Biochemist: Which surface of the target, 5-hydroxyisourate hydrolase from Bacillales, does this nanobody cover?

The target sequence is: MSGRLTTHVLDVSQGTPASGMRVQLRRLAADGAWQMLKEIFTNEDGRYHEPLLAGEAMAAGTYELLFDVGEYYRGSAPISFLEWVPVRFHLADPASHYHVPLLVAPGGYSTYRGS

The starting nanobody is: EVQLVESGGGLVQPGGSLTLSCAASGFTTNPLLEAWYRQAPGKKRELVAGVFGGGQLVYMDSVKGRFTISRDNAKNSVYLQMNSLRAEDTAVYYCAALLAIGGNRFEFYWGQGTLVTVSS

This is the structural model for those sequences.
């Protein structure tokens, strides 16, 4: 299996990568509970040094990336309207590459499936 | 090549208005963000207003209610209407676009800037 899950966070308020943002990955279990799979902090490029999931860890299911935008902006002058930003998505084919970026400012965000 | 050309800057009295324009060309994909940033002397560049590819608008708090961003898709242009200008709005204003460029990479493209001076 060559599938992987990656993310990339851009701080559009500054026009730069979002360095040091906490990101959590969780999966919906069969009993309806969320299972925490990983917690990372973005590096200087707004990424993580390896895929969030790869290889045998890739499994079909419902996943959620949680971006701690509120804490990221807490040291900044403007208080962020956003707190945690959840991005829930379906991973159907574990052999595929899933790129789920976040473009974020204190007052709003955008996400999409990358390539 | 991607080019962004700003216009409309100038000197204006406090309480006055200006409209900034940004003409874009050379986009290879629809931009993920088109925005105005500003940089005052000795300060970091900061977002003023933006429009995401889906149409959602974002404004910095200090300009909400005074500034309006809009896009003319037919002319591939973005505008910033600035009303009730204050001395602290004095800065070089930059038009910017964020594009996805293959391999899960993103790149900001910047104009050369247009100076807005708010002074009596």

Structural biologist: It covers several strands and their adjoining loops, where hydrophobic side chains lie alongside histidines and other polar groups. All structures and binding effects here are computed, not measured. Numbering runs sequentially along each chain, without an antibody scheme.

At the start, the binder's CDR1 residues L32 and L33 and CDR2 residue F52 meet the target around V12, L103, S110 and Y112. Framework Y37 and L47 hydrogen-bond to the target backbone at V12 and S13. In CDR3, L98, F106 and F108 cover the area around target L10 and G15, while N104 reaches target R47, H99 and S115.

Biochemist: The starting design is our running best, then. What does L33H+F52W do?

Structural biologist: The pair is predicted to destabilize the complex greatly. Beforehand, both residues touch target V12, and F52 also meets target L103 and S110. The variant cannot be placed reliably, so its contacts are unknown. A polar histidine or a bulkier ring could each disturb this patch.

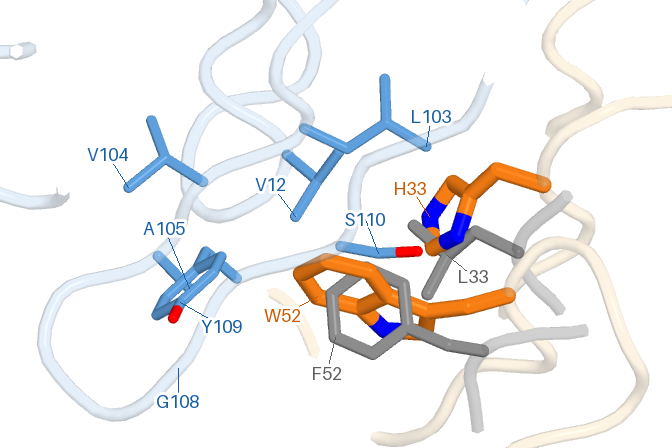
L33H+F52W near target V12, L103 and S110, with old side chains gray, new ones orange and target residues blue. These views use one predicted model apiece and draw its polar contacts as dashes; the description keeps to bonds found in a majority of the models.

Biochemist: How about L98Y, in CDR3?

Structural biologist: Predicted stability is essentially unchanged, so leucine stays. Tyrosine keeps the contacts with target L10 and L103 and adds a hydrogen bond to target H8. Nearby packing shifts both ways: binder F108 gains target L10, for example, while binder F106 loses target L10 and P101. These changes may cancel.

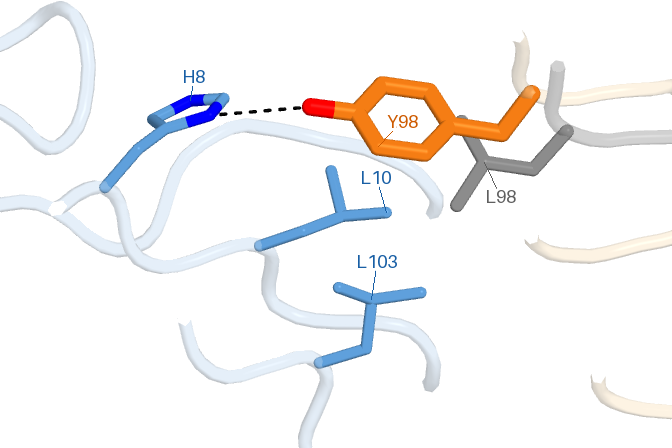
L98Y beside target H8, L10 and L103.

Biochemist: What if N104D puts a charge in that loop?

Structural biologist: The modelled complex is about as stable as before, and the swap is not kept. Aspartate gains a salt bridge to target R47 and a hydrogen bond to target T6, but gives up asparagine's bond to the target S115 backbone. Binder R105 also comes close to target R47, and repulsion between them may offset the new attraction.

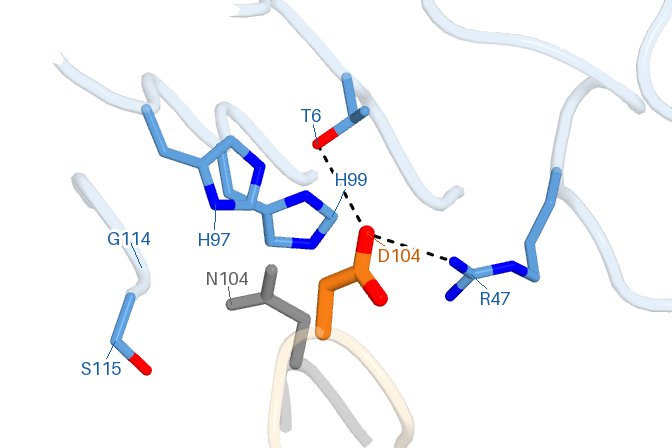
N104D with target T6, R47, H99 and S115.

Biochemist: And F106W, also in CDR3?

Structural biologist: This is predicted to stabilize the complex greatly, and it becomes the running best. Phenylalanine rests against target H8, L10, P101 and Y112. Tryptophan keeps the first three, extends to target V9 and L103, and hydrogen-bonds to Y112. Its larger ring system probably fills this site more completely, with an NH to suit the polar edge. Binder L47 and F108 also pick up target V12 and L10, respectively.

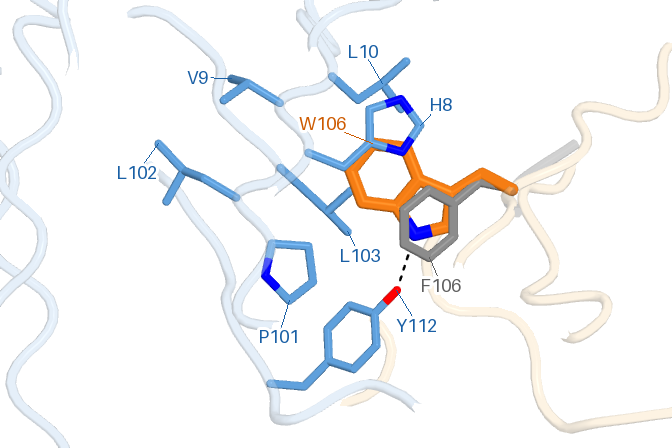
F106W among target H8, V9, L10, P101, L103 and Y112.

Biochemist: With W106 carried forward, what does F52L do in CDR2?

Structural biologist: It is predicted to destabilize the complex. In the running best, F52 lies against target V12, L103, Y109 and S110. Leucine holds the strand contacts but loses V12 in the loop, suggesting that it covers this surface less well than a flat ring. F52 stays.

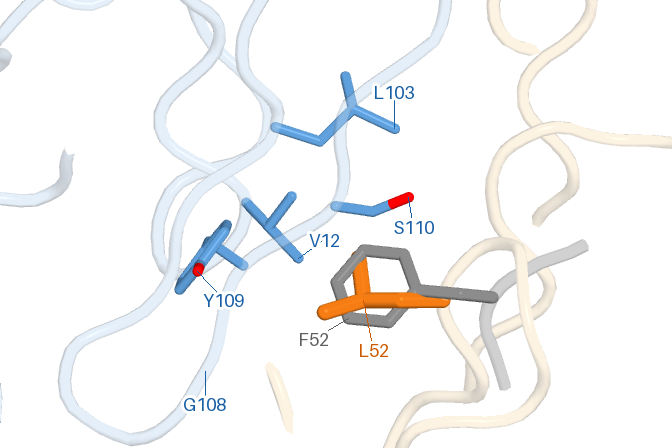
F52L facing target V12, L103, Y109 and S110.

Biochemist: What about F108K, further along CDR3?

Structural biologist: The prediction is a less stable complex, so the swap is dropped. Lysine still touches target G15 and adds a hydrogen bond to its backbone, but loses the ring's contact with target L10. That bond apparently fails to replace the hydrophobic packing.

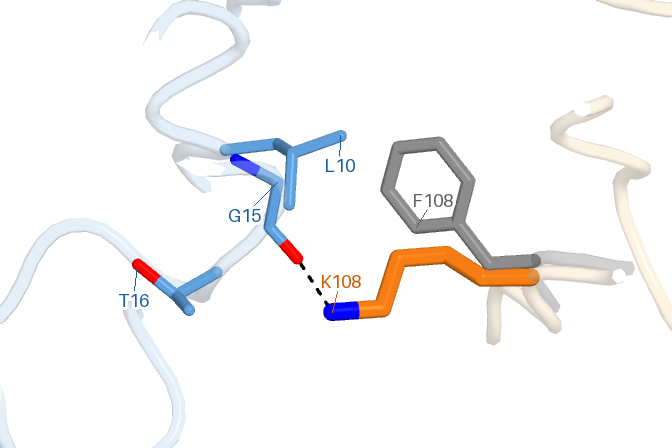
F108K near target L10, G15 and T16.

Biochemist: How does L98W+W106V fare?

Structural biologist: Together they are predicted to destabilize the complex, and neither is kept. W98 adds target V12 and G15 to leucine's contacts, while V106 retains only target L10 from tryptophan's broad footprint. Extra bulk at 98 does not seem to compensate for a small residue at 106.

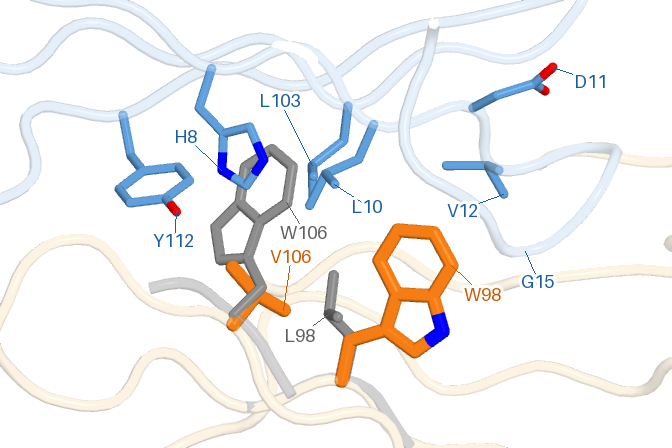
L98W+W106V around target H8, L10, V12, G15 and L103.

Biochemist: And the step with L98I+F108L?

Structural biologist: Destabilization is predicted here too, leaving the running best unchanged. Position 98 loses target L103, and position 108 loses target L10. Binder W106 also gives up target V9, P101 and L103, while gaining target P17 and a hydrogen bond to target H8. Even swaps that stay hydrophobic can apparently unseat a neighbour.

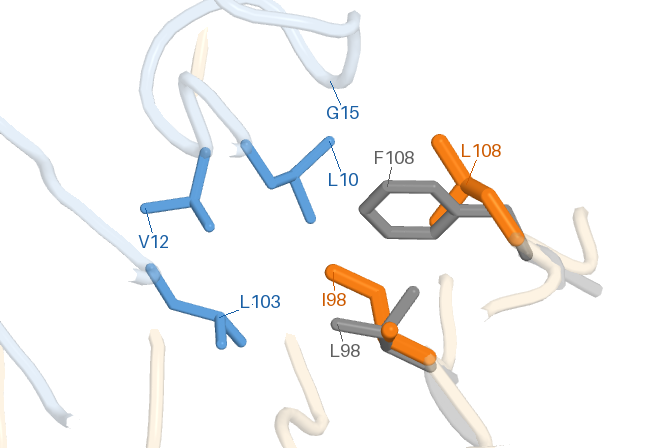
L98I+F108L with target L10, V12, G15 and L103.

Biochemist: What happens with L32W+W106L, across CDR1 and CDR3?

Structural biologist: A large destabilization is predicted, so both are set aside. L32 touches only target Y112 in the running best, and W32 adds target P101 and L103. L106, however, packs only against target L10, with a backbone hydrogen bond to target H8. The reduced coverage at 106 may outweigh the gains, though W32 could carry its own cost.

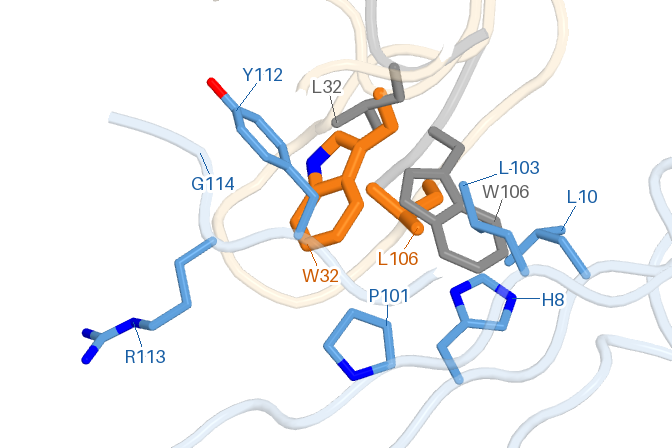
L32W+W106L beside target H8, L10, P101, L103 and Y112.

Biochemist: What does W106I do by itself?

Structural biologist: It is predicted to destabilize the complex, and tryptophan stays. Isoleucine reaches target H8, L10 and P101, but misses V9 and L103 and cannot hydrogen-bond to target Y112 through its side chain. Hydrophobic character alone seems insufficient here.

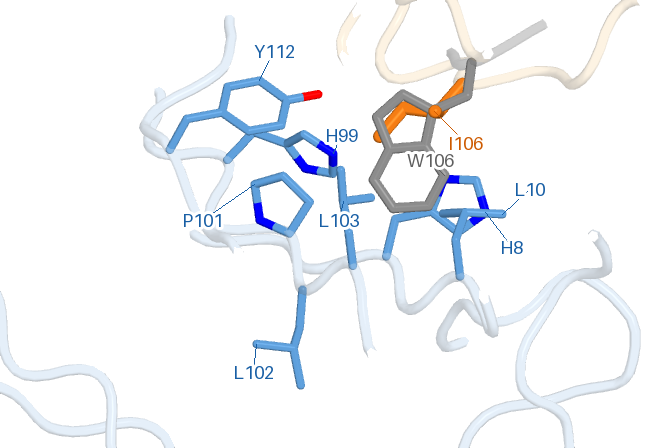
W106I among target H8, L10, P101, L103 and Y112.

Biochemist: And F108T?

Structural biologist: The modelled complex is destabilized, so threonine is not carried forward. Phenylalanine spans target L10 and G15, whereas threonine makes no persistent contact with the target. It is probably too short to bridge the gap.

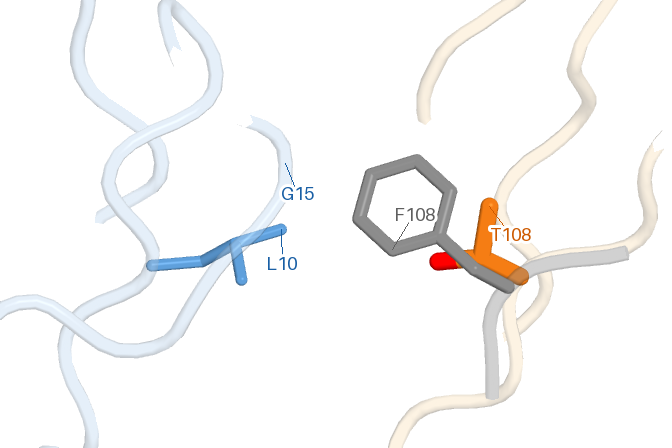
F108T opposite target L10 and G15.

Biochemist: How does F52W behave without a partner swap?

Structural biologist: It is predicted to destabilize the complex severely, and F52 remains. Tryptophan keeps target V12, L103 and S110 but loses Y109. Binder L32 gains target L103, while binder W106 loses target V9 and L103. The bigger ring may disturb how these residues share the patch. That could also contribute in the first step, though the background differs.

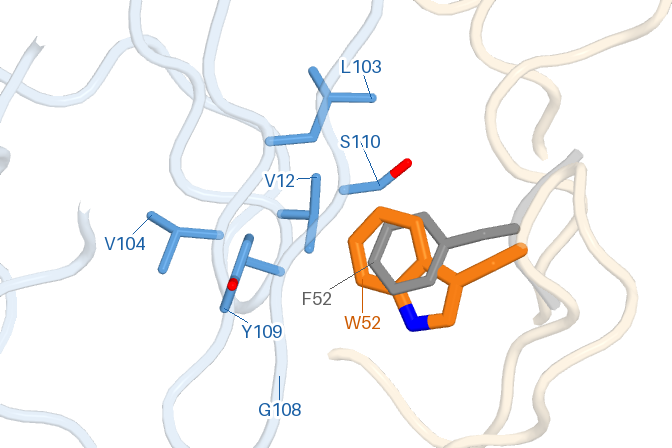
F52W against target V12, L103, Y109 and S110.

Biochemist: What about L32I+L33N, both in CDR1?

Structural biologist: The pair is expected to destabilize the complex greatly and is discarded. The leucines touch target Y112 and V12, respectively, but the variant has no dependable bound arrangement to compare. Asparagine may suit a valine neighbour poorly, although the two effects cannot be separated.

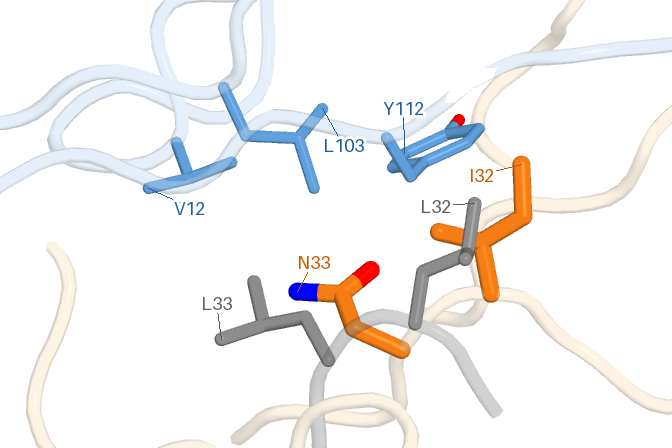
L32I+L33N near target V12, L103 and Y112.

Biochemist: And L32W+W106F?

Structural biologist: Strong destabilization is predicted, so the running best stands. W32 adds target L103, but F106 loses target V9 and L103 and the hydrogen bond to target Y112, despite gaining a backbone bond to target H8. Binder N104 also loses its bond to target R47. Undoing F106W could explain much of this, so W32's own effect is uncertain.

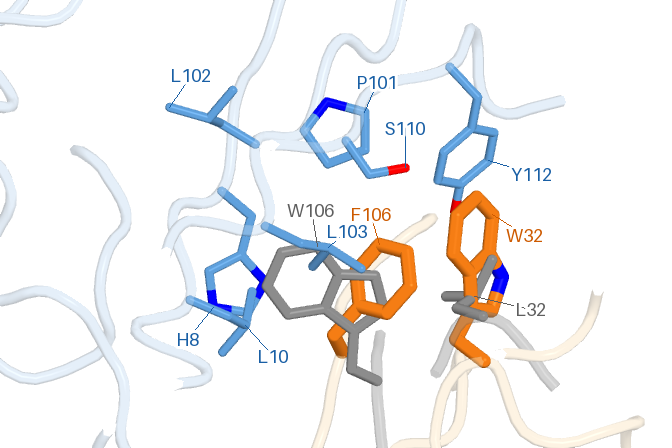
L32W+W106F with target H8, L10, P101, L103 and Y112.

Biochemist: What comes of L33V+W106V?

Structural biologist: This step is predicted to destabilize the complex and is not retained. V33 touches target V12 as leucine does. V106 again holds only target L10, and binder F108 loses that same residue. The contacts point toward position 106, without clearing L33V.

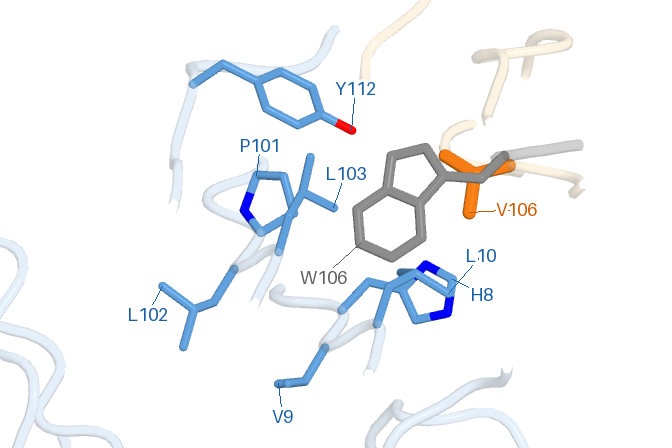
W106V among target H8, V9, L10, P101, L103 and Y112.

Biochemist: How about N104Y+F108Y?

Structural biologist: These swaps are predicted to stabilize the complex, and both enter the running best. Y104 keeps the backbone hydrogen bond to target R47 and the contact with target H99. It adds a hydrogen bond to target H97 and packing against H97, G114 and S115. Y108 covers target L10 and G15 just as phenylalanine does. The visible gains are at 104, but either tyrosine could contribute.

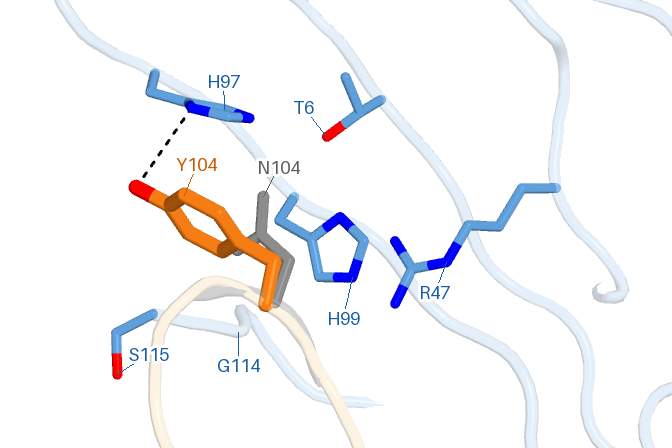
N104Y beside target R47, H97, H99, G114 and S115.

Biochemist: From there, what does F52M+R105A do?

Structural biologist: It is predicted to destabilize the complex sharply, so neither swap stays. Methionine retains target V12, Y109 and S110 but loses L103. Position 105, in CDR3, only grazes target R47 as either arginine or alanine. A poorer fit at 52 would agree with the other swaps there, but these small contact changes hardly explain so large an effect.

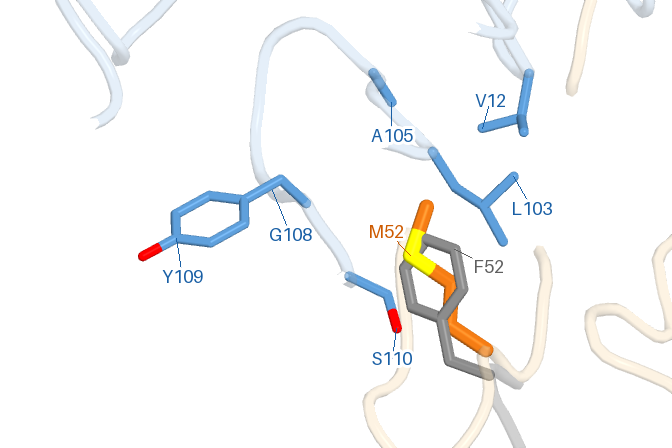
F52M facing target V12, L103, Y109 and S110.

Biochemist: And G102P+Y104N, within CDR3?

Structural biologist: The combination is predicted to stabilize the complex and becomes the running best. G102 only brushes target S115, and proline makes no lasting contact. N104 gives up target H97 and G114, keeps R47, H99 and S115, and hydrogen-bonds to the S115 backbone. The contacts offer no clear explanation. Proline may restrain the loop in a favorable shape, but its effect is not isolated.

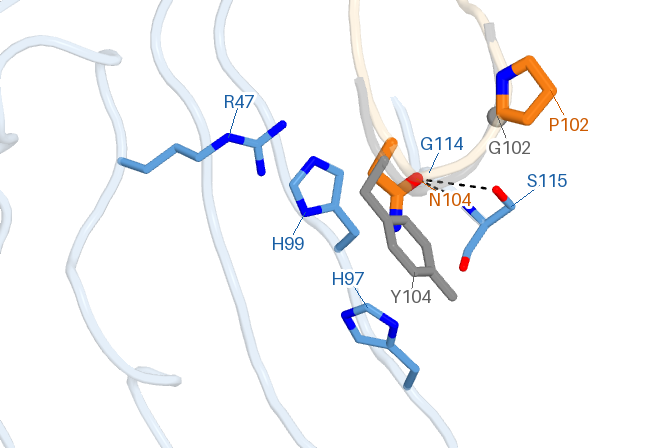
G102P+Y104N near target R47, H97, H99 and S115.

Biochemist: What does W106Q do in that design?

Structural biologist: Glutamine is predicted to destabilize the complex, so W106 stays. It hydrogen-bonds to target H8 and Y112, yet loses packing against target V9, P101 and L103, and binder Y108 loses target L10. Polar bonds apparently cannot stand in for tryptophan's broad surface.

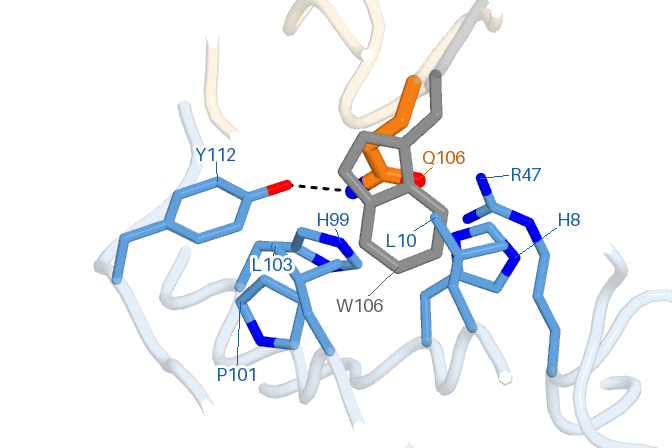
W106Q with target H8, L10, P101, L103 and Y112.

Biochemist: Which design comes out best overall?

Structural biologist: The one carrying G102P+F106W+F108Y, with position 104 back at asparagine. Its complex is predicted to be far more stable than the starting one, and its interface is modelled with confidence.

Its sequence is: EVQLVESGGGLVQPGGSLTLSCAASGFTTNPLLEAWYRQAPGKKRELVAGVFGGGQLVYMDSVKGRFTISRDNAKNSVYLQMNSLRAEDTAVYYCAALLAIPGNRWEYYWGQGTLVTVSS

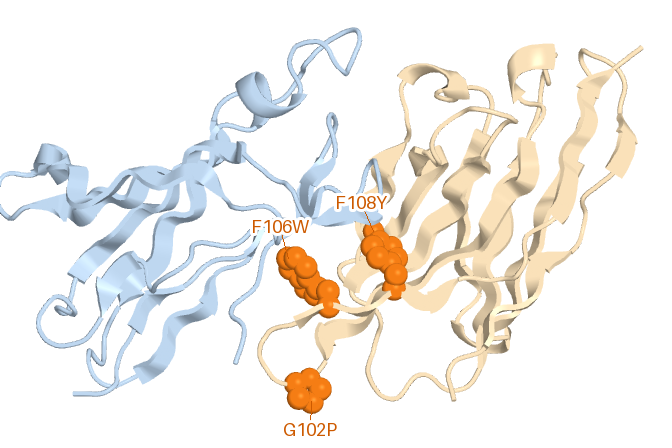
The whole final complex, with the target pale blue, the binder pale orange and side chains that differ from the start as orange spheres.

Biochemist: So what does this target want from a binder?

Structural biologist: The predictions favor closely fitted hydrophobic cover over target L10, V12 and L103. The clearest preference is tryptophan at binder 106, combining broad packing with a hydrogen bond to target Y112. At binder 52, they favor phenylalanine over both the smaller leucine and the larger tryptophan. At binder 108, they favor an aromatic ring spanning target L10 and G15.

The best design also keeps leucines at 32, 33 and 98, although most evidence there comes from paired swaps, and 98 tolerates tyrosine. Framework Y37 and L47, never varied, supply hydrogen bonds to the target backbone. Binder 104 is more permissive: asparagine, aspartate and tyrosine all preserve its backbone bond to target R47, and asparagine does well alongside proline at 102.

The predictions argue against shrinking 106, resizing 52 or replacing the ring at 108, and more tentatively against polar residues at 33. They also disfavor gaining a hydrogen bond at the expense of packing on the target's hydrophobic patch.